Editing a minibinder against Drosophila C-type lectin 37Da

The target is the C-type lectin domain of C-type lectin 37Da from Drosophila melanogaster: INESYYVFGQTKVNWYVAYENCRRLQSELVTFETAEEFDAIAAFLNARGDRSEHWTSGNDLGKTGTHYWFSNAQLVTIKRWAPKQPDNAGGREHCIHLGYIYGYSTEFQLNDRPCHNHASSLFK

The starting design is an 87-residue minibinder: NKNLNRKYHFIWEFPGDEEDGAELARVLRKKLKELKKKYKKELDKAKTEEEKDKVVNKIFNEASEEGRKFLKKKGKEELFSPHLLVN

Structure prediction before any mutation:
């Protein structure tokens, strides 16, 4: 069957803690291989009205400017970035979350953020 | 053209703590692998999208029940909210 699955948490941690917990508990942070996959999740979150930010496995920690999903080692290729993102603001934004840009977005989008920021996790 | 776009999204909300959420994801992933094997013959026989939907609903419901049982041991099953989306 053609299925995807997701588990949403709400406790907020930094990206390193989210990743470490996944390794320890044999879980993974989310990937989005297709725009359809992303759009389904974004629509679900938009309909709920919950604006909580969610960590994905995406980051450019290994090579600044090149974003990979750590869970499957694939390039982040979907074009669902918030406007003018990723921008690596201040040279410190390396981890990808699913969220809103303050005062700017009307829907969930991908954005790079400091990996030490706290957000909920989106597991797969 | 082809109707390749019937996609199922299994969404399980658990607004509990991070470690329980991560462990729940592992439990559900393992159960989904088992259920896909259990219902493989039934899936292979499904000839319409409606027939396929029925089998997928069985898989989703049984996986959701496994997740609920896991959380019940922790006294947190009331936080669990399963959703099946079809594109």
């Amino acid at each position: 069957i053609n299925e995807s699955y997701y588990v949403f948490g709400q406790t907020k941690v930094n990206w390193y803690v989210a990743y470490e917990n996944c390794r320890r508990l044999q879980s993974e942070l989310v990937t989005f291989e297709t725009a359809e996959e992303f759009d389904a999740i974004a629509a679900f979150l938009n309909a709920r009205g919950d604006r909580s930010e969610h960590w994905t496995s995406g980051n450019d920690l290994g090579k600044t400017g090149t974003h990979y999903w750590f869970s499957n080692a694939q390039l982040v290729t979907i074009k669902r970035w918030a406007p003018k993102q990723p921008d690596n603001a201040g040279g410190r934004e390396h981890c990808i979350h699913l969220g809103y840009i303050y005062g700017y977005s009307t829907e969930f989008q991908l954005n790079d953020r400091p990996c030490h920021n706290h957000a909920s996790s989106l597991f797969k | 053209n082809k109707n390749l776009n019937r996609k199922y999204h299994f969404i399980w909300e658990f607004p509990g703590d991070e470690e329980d959420g991560a462990e729940l994801a592992r439990v559900l992933r393992k159960k989904l692998k088992e259920l896909k094997k259990k219902y493989k013959k039934e899936l292979d026989k499904a000839k319409t999208e409606e027939e396929k939907d029925k089998v997928v609903n069985k898989i989703f419901n049984e996986a959701s029940e496994e997740g609920r049982k896991f959380l019940k041991k922790k006294g947190k099953e009331e936080l669990f909210s399963p959703h099946l989306l079809v594109n």

The binder's first strand pairs with the target strand running from Asn2 to Phe8, and its side chains reach target Glu36, Phe44 and Arg48. The binder's first helix lies across target Tyr5, Val7, Leu25 and Phe123. Every structure and binding effect described here is computed rather than measured.

1. Q: In the binder, loop residue Arg6 grazes target Asn2, while helix residue Arg29 rests on target Tyr5 and hydrogen-bonds to the target's Gln26 backbone. Does the R6G+R29Q mutant hold on to the target more tightly? A: Seemingly not; its predicted grip loosens. Binder Gln29 hydrogen-bonds to target Tyr5 but loses Gln26, and binder Tyr8 loses its backbone bond to target Asn2. Either edit could be responsible, and neither is kept.

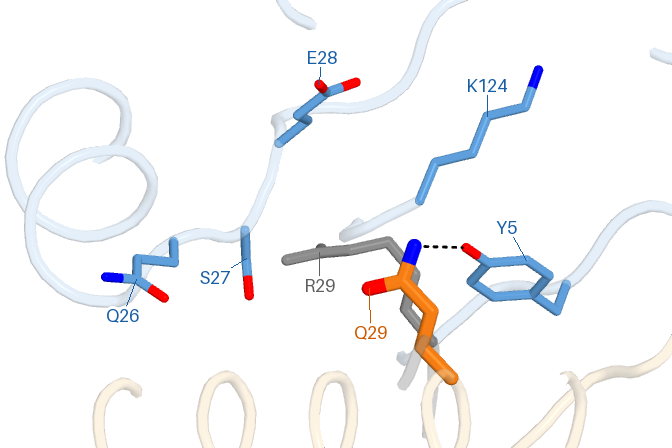
R29Q is shown with the old side chain gray, the new one orange, and target residues, including Tyr5 and Gln26, blue. These views use one predicted model apiece and draw its polar contacts as dashes; the text follows the consensus of the predictions, so the two can differ.

2. Q: Binder Tyr8 pairs with the target strand and touches its Glu3, while binder Arg26, in the first helix, contacts target Leu25, Gln26 and Ser27. After Y8T+R26T, does the binder bind more or less avidly? A: Apparently neither; predicted binding looks unchanged. Binder Thr8 loses target Glu3 but stays paired, and binder Thr26 hydrogen-bonds to the target backbone. Preserved backbone bonding may explain the tolerance. Neither edit is kept.

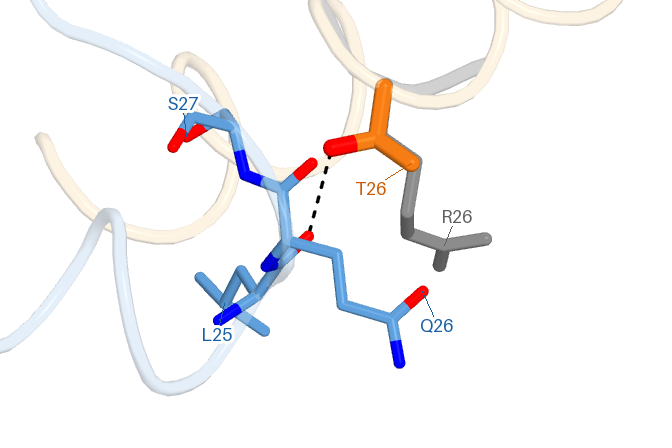
R26T is shown beside target Leu25, Gln26 and Ser27.

3. Q: Binder Trp12, in the first strand, lies against target Tyr5 and Val7. How does the W12F mutant stack up against the best design so far? A: Roughly level in predicted binding. Phenylalanine retains both contacts and the backbone bonds to target Tyr6 and Phe8, so a smaller aromatic ring seems sufficient. The edit is set aside.

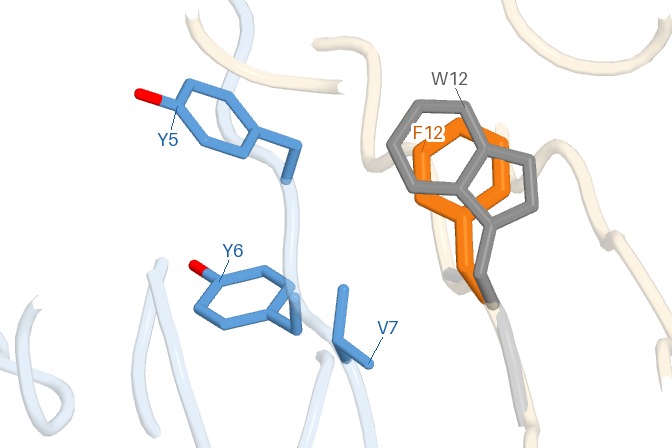
W12F is shown with target Tyr5, Tyr6 and Val7.

4. Q: On the binder's first helix, Glu19 forms a salt bridge with target Arg24 and touches Leu25, while binder Arg26 meets target Leu25 through Ser27. Does E19F+R26T favour binding or disfavour it? A: Neither, the prediction suggests. The salt bridge goes, and both new side chains contact only target Leu25, which binder Glu23 now also touches. Extra packing may offset the lost polar contacts. Neither edit is kept.

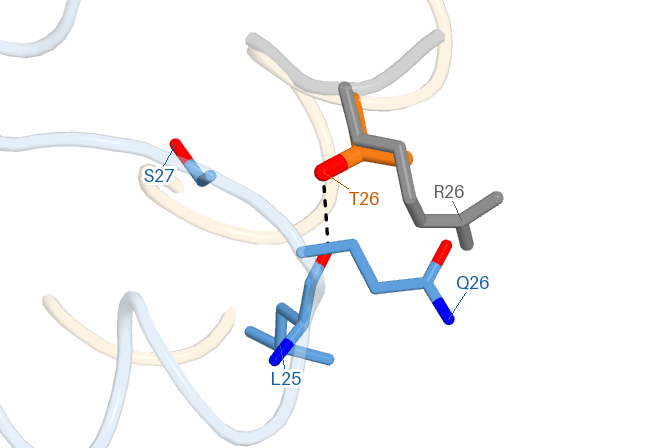
R26T appears with target Leu25, Gln26 and Ser27.

5. Q: Binder Ala22, in the first helix, sits against target Leu25 and Phe123, one turn from binder Arg26 and its contacts with target Leu25 through Ser27. Does A22H+R26Q sacrifice binding strength? A: No, predicted strength is preserved. Binder His22 adds packing against target Cys22 and Ser27 and hydrogen-bonds to the latter, while binder Gln26 holds only the target's Leu25 backbone. The gains may balance losses here and along the strand. Neither edit is kept.

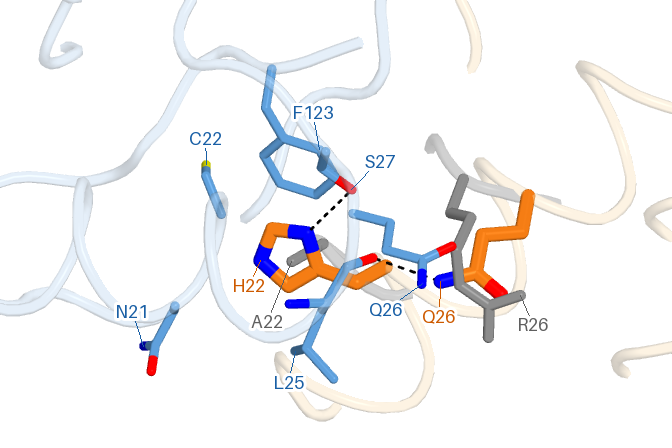
A22H+R26Q is shown with target Cys22, Leu25, Gln26, Ser27 and Phe123.

6. Q: Binder Phe10, in the first strand, leans on target Glu3 and Tyr5. Does F10M leave binding better or worse than in the best design so far? A: Neither; computed binding looks about equal. Methionine keeps those contacts and the strand pairing, suggesting that a flexible hydrophobic chain can stand in for the ring. The edit is not carried forward.

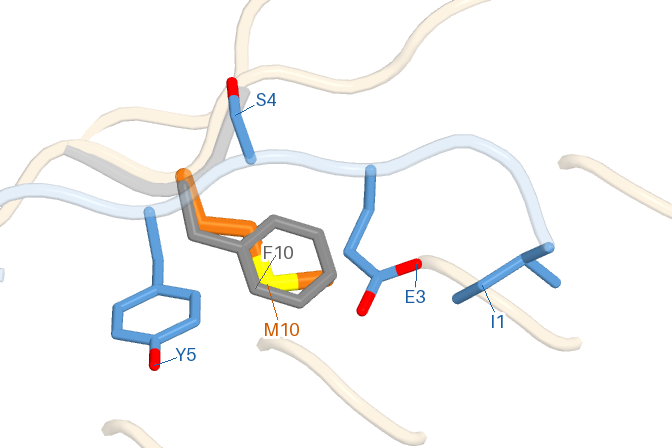
F10M is shown near target Glu3, Ser4 and Tyr5.

7. Q: Binder Glu19 meets target Arg24 and Leu25, while binder Leu24, on the same helix, only brushes target Val7. Does the E19I+L24M mutant hold on more tightly? A: Seemingly not; its modelled grip stays similar. Binder Ile19 still touches target Leu25, and binder Met24 remains peripheral. Again the salt bridge looks replaceable by hydrophobic contact. Neither edit is kept.

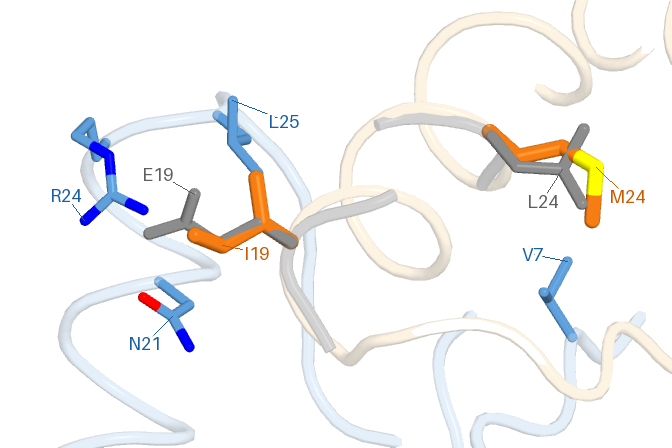
E19I+L24M is shown with target Val7, Asn21, Arg24 and Leu25.

8. Q: Binder Lys7 begins the first strand, touching target Asn2 and Glu3 and forming a salt bridge with target Glu36. Binder Tyr8 also touches that Glu3. After K7H+Y8T, is binding more or less avid? A: Apparently neither, as modelled. Binder His7 touches target Asn2 and Glu36 without the salt bridge, both positions lose target Glu3, and binder His9 loses its hydrogen bonds. The contacts do not explain why binding holds up. Neither edit is kept.

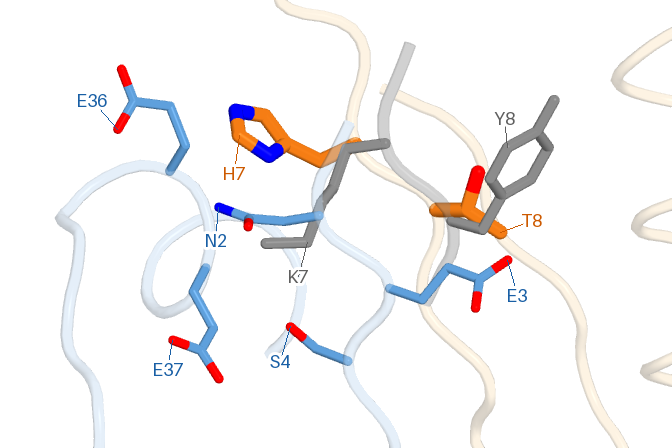
K7H+Y8T is shown with target Asn2, Glu3, Ser4 and Glu36.

9. Q: Binder Asp17, in the loop before the first helix, scarcely reaches target Thr11. How does the D17H mutant compare with the best design so far? A: Roughly level in computed binding. Histidine makes just as little contact, so the position probably contributes little. The edit is set aside.

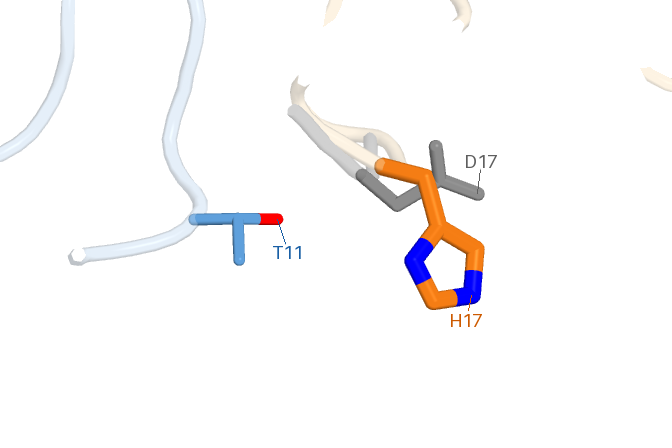
D17H is shown beside target Thr11.

10. Q: Binder Ala22 touches target Leu25 and Phe123, with a backbone bond to Ser27. Further along the helix, binder Lys36 lies against target Glu3 in a salt bridge. Does A22I+K36R favour binding or disfavour it? A: It disfavours predicted binding. Binder Ile22 retains only target Leu25, while binder Arg36 keeps the salt bridge without the packing. Branched isoleucine may fit poorly, though the two edits' effects cannot be separated. Both are dropped.

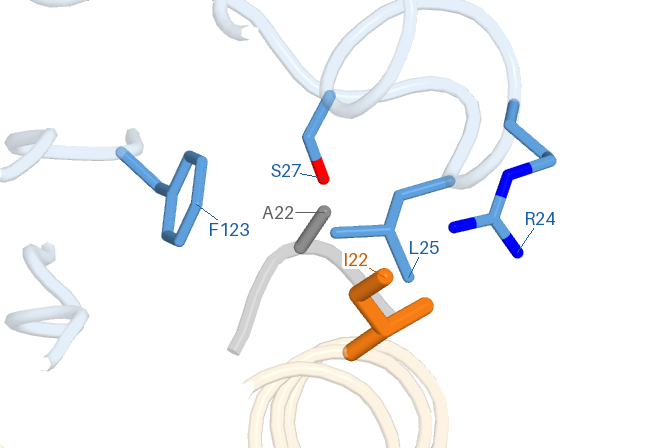
A22I is shown with target Arg24, Leu25, Ser27 and Phe123.

11. Q: Binder Arg29 links target Tyr5 and the Gln26 backbone, while binder Asn87, in the second strand, skims target Glu36. Does R29Y+N87Y sacrifice binding strength? A: Yes, predicted strength is sacrificed. The mutant cannot be placed reliably on the target, so there are no new contacts to explain the loss or pin it on either edit. Both are dropped.

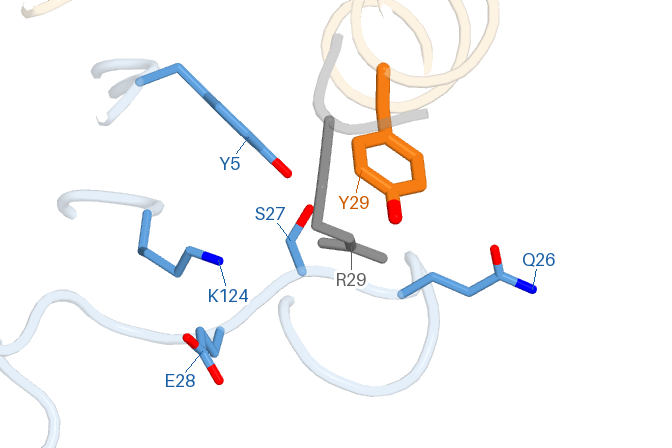
R29Y is shown with target Tyr5, Gln26 and Ser27.

12. Q: Binder Lys7 contacts target Asn2, Glu3 and Glu36, while binder Leu84, in the second strand, has no lasting contact with the target. Does K7H+L84I leave binding better or worse? A: Better, by prediction. Binder His7 retains those neighbours and hydrogen-bonds to target Ser4 and Glu36, while binder Ile84 stays out of the interface. These bonds may help, but they are absent in K7H+Y8T, and neither edit is tested alone here. This mutant becomes the best design so far.

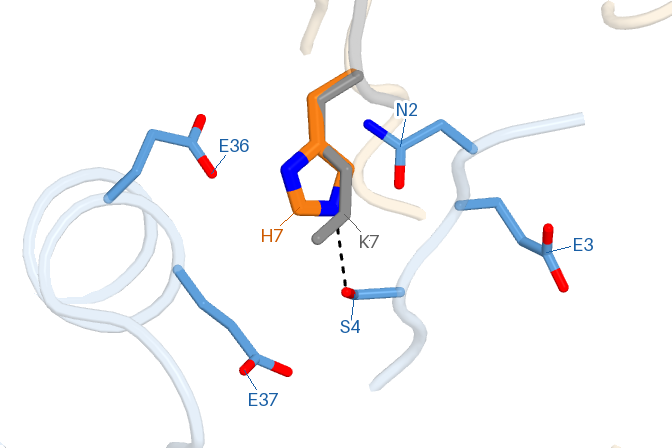
K7H is shown with target Asn2, Glu3, Ser4 and Glu36.

13. Q: Binder Lys52, in the second helix, touches target Ile1 in the starting design but has no consistent partner in the best design so far. Does the K52Q mutant hold on more tightly? A: Seemingly yes, as computed. Glutamine removes a positive charge but finds no consistent partner in this comparison either, so contacts do not explain the gain. The edit is carried forward.

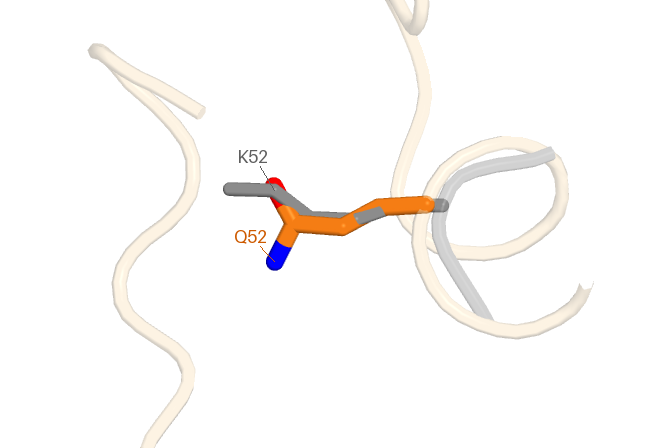
K52Q is shown with no target residue near enough to draw.

14. Q: Binder His7 hydrogen-bonds to target Ser4 and Glu36, and binder Ala22 nestles against target Leu25 and Phe123. After H7N+A22L, does the binder bind more or less avidly? A: Far less avidly, the prediction suggests. Binder Asn7 bonds to target Asn2 instead. Binder Leu22 adds target Asn21 and Cys22, but binder Glu18 loses target Val13 and Ser121, and binder Ala25 loses target Phe123. Leucine may unseat the helix, although both edits could contribute. Neither is kept.

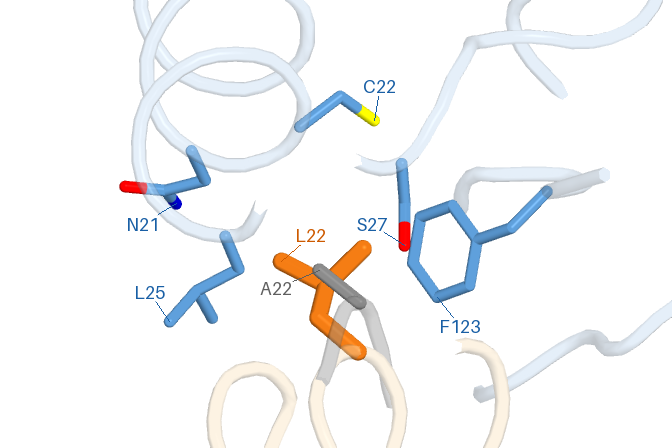
A22L is shown with target Asn21, Cys22, Leu25 and Phe123.

15. Q: Besides bonding to target Ser4 and Glu36, binder His7 lies against target Asn2 and Glu3. How does H7S alone stack up against the best design so far? A: Behind it in predicted binding. Binder Ser7 only hydrogen-bonds to target Asn2, and is probably too short to span the target's strand and helix as histidine does. The edit is dropped.

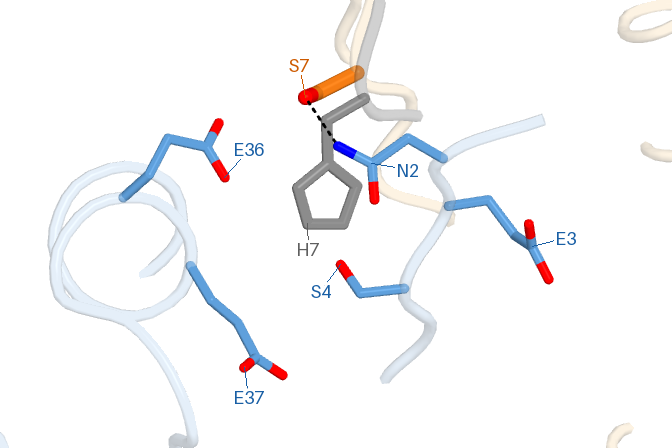
H7S is shown with target Asn2, Glu3, Ser4 and Glu36.

16. Q: Binder Pro15, in the loop after the first strand, touches target Gln10. Binder Glu18, early in the helix, touches target Val13 and Phe123 and hydrogen-bonds to Ser121. Does P15A+E18D favour binding or disfavour it? A: It strongly favours predicted binding. Binder Asp18 gives up target Phe123 but adds a hydrogen bond to Asn21. Binder Ala15 still touches target Gln10, which gains a backbone bond from binder Phe14. Removing proline may let the pairing extend, and the shorter acid may fit better, but neither effect is isolated. Both edits are carried forward.

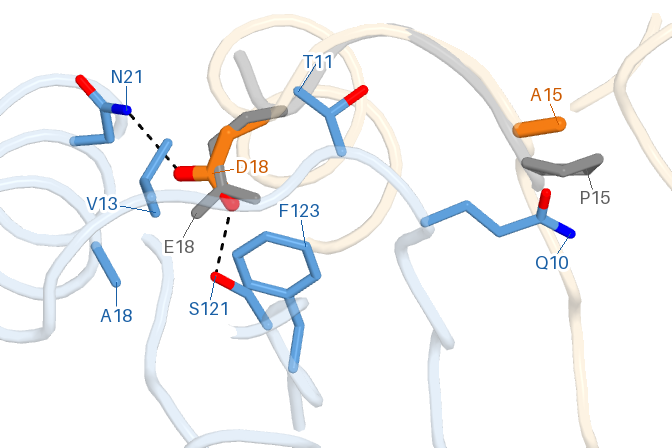
P15A+E18D is shown with target Gln10, Val13, Asn21, Ser121 and Phe123.

17. Q: Binder Ala22 and Ala25 both face target Phe123, and touch target Leu25 and Val7 respectively. Does A22R+A25Q sacrifice binding strength? A: Yes, a great deal of predicted strength. The longer side chains add contacts, including a bond from binder Gln25 to the target's Lys124 backbone, but binder Phe14 loses its pairing with target Phe8 and Gln10. Accommodating them may pull the strand's end away. Both edits are dropped.

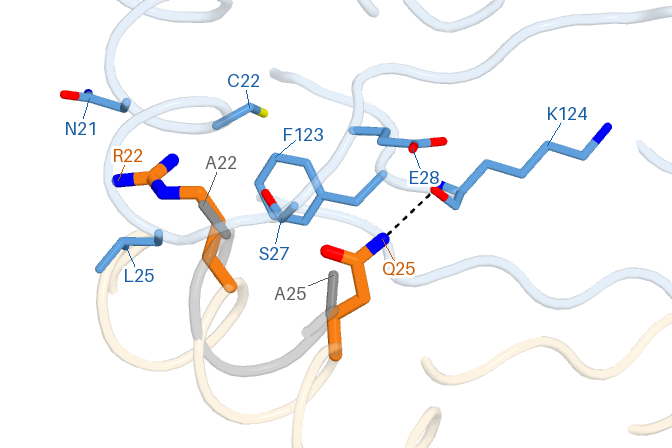
A22R+A25Q is shown with target Leu25, Ser27, Phe123 and Lys124.

18. Q: Binder Ala22 combines contact with target Leu25 and Phe123 with a backbone bond to Ser27. Does A22E alone leave binding better or worse? A: Far worse, as computed. Binder Glu22 reaches target Asn21 but loses Ser27, and binder residues 14 to 16 lose their hold on target Gln10 and Thr11. A charge against this largely hydrophobic patch is probably costly and may shift the nearby loop. The edit is dropped.

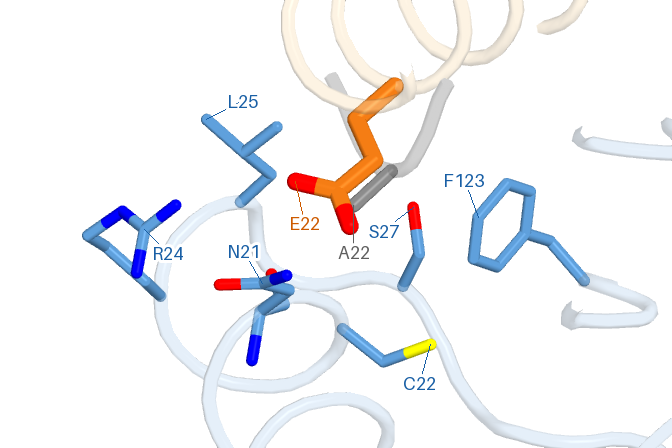
A22E is shown with target Asn21, Leu25, Ser27 and Phe123.

19. Q: Binder Glu13, in the first strand, touches target Phe44 and forms a salt bridge with Arg48, while binder Asn87 now hydrogen-bonds to target Glu36. Does the E13R+N87H mutant hold on more tightly? A: Seemingly not; its predicted grip stays similar. Binder Arg13 sits near the like charge of target Arg48 but pairs with target Asp50, which may compensate. Binder His87 merely grazes target Ala40. Neither edit is kept.

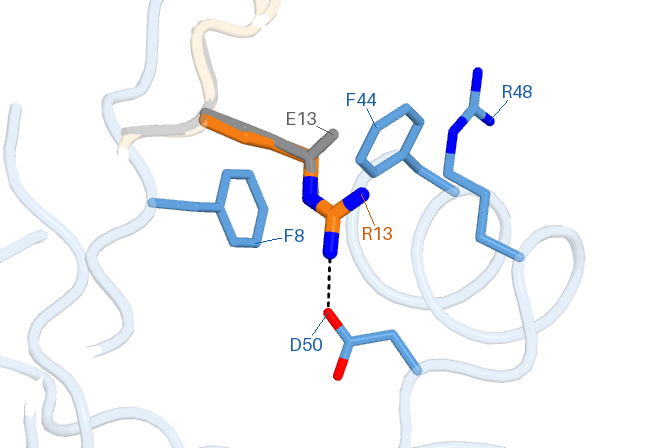
E13R is shown with target Phe8, Phe44, Arg48 and Asp50.

The best design overall carries K7H+P15A+E18D+K52Q+L84I, has a confidently modelled interface, and is predicted to bind far better than the start: NKNLNRHYHFIWEFAGDDEDGAELARVLRKKLKELKKKYKKELDKAKTEEEQDKVVNKIFNEASEEGRKFLKKKGKEELFSPHILVN

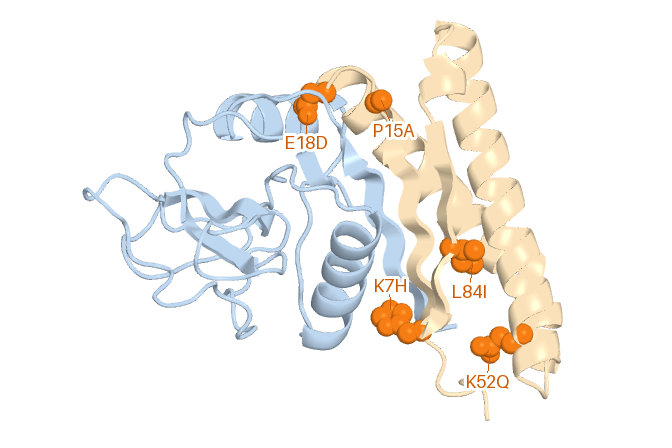
The final complex is shown with the target pale blue, the binder pale orange, and side chains that differ from the start as orange spheres.

For this target, the predictions favour a binder strand whose backbone pairs with target Asn2 through Gln10, using binder positions 8, 10, 12 and 14. Hydrophobic side chains at binder 10 and 12 cover target Tyr5, with some freedom of shape, while binder Ile11, never edited, meets target Phe8, Ile41 and Phe44. At binder 7, histidine bonding to target Ser4 and Glu36 is favoured over serine. Binder Ala15 and Asp18 are strongly favoured as a pair. Binder Gln52 also helps, for unclear reasons, though it touches target Ile1 in the final model.

On the binder's first helix, the predictions favour keeping alanine at 22 against target Leu25 and Phe123. Histidine is tolerated there alongside R26Q, so size is not the whole explanation. Glutamate is the clearest thing to avoid, and isoleucine, leucine and arginine each fare poorly in paired edits. Keeping binder Ala25 and Arg29 looks prudent, also on paired evidence only. Binder positions 17, 19 and 26 are more forgiving, and the salt bridges from 13 and 19 appear replaceable. Extra side-chain contacts bring no predicted benefit when they come at the expense of strand pairing.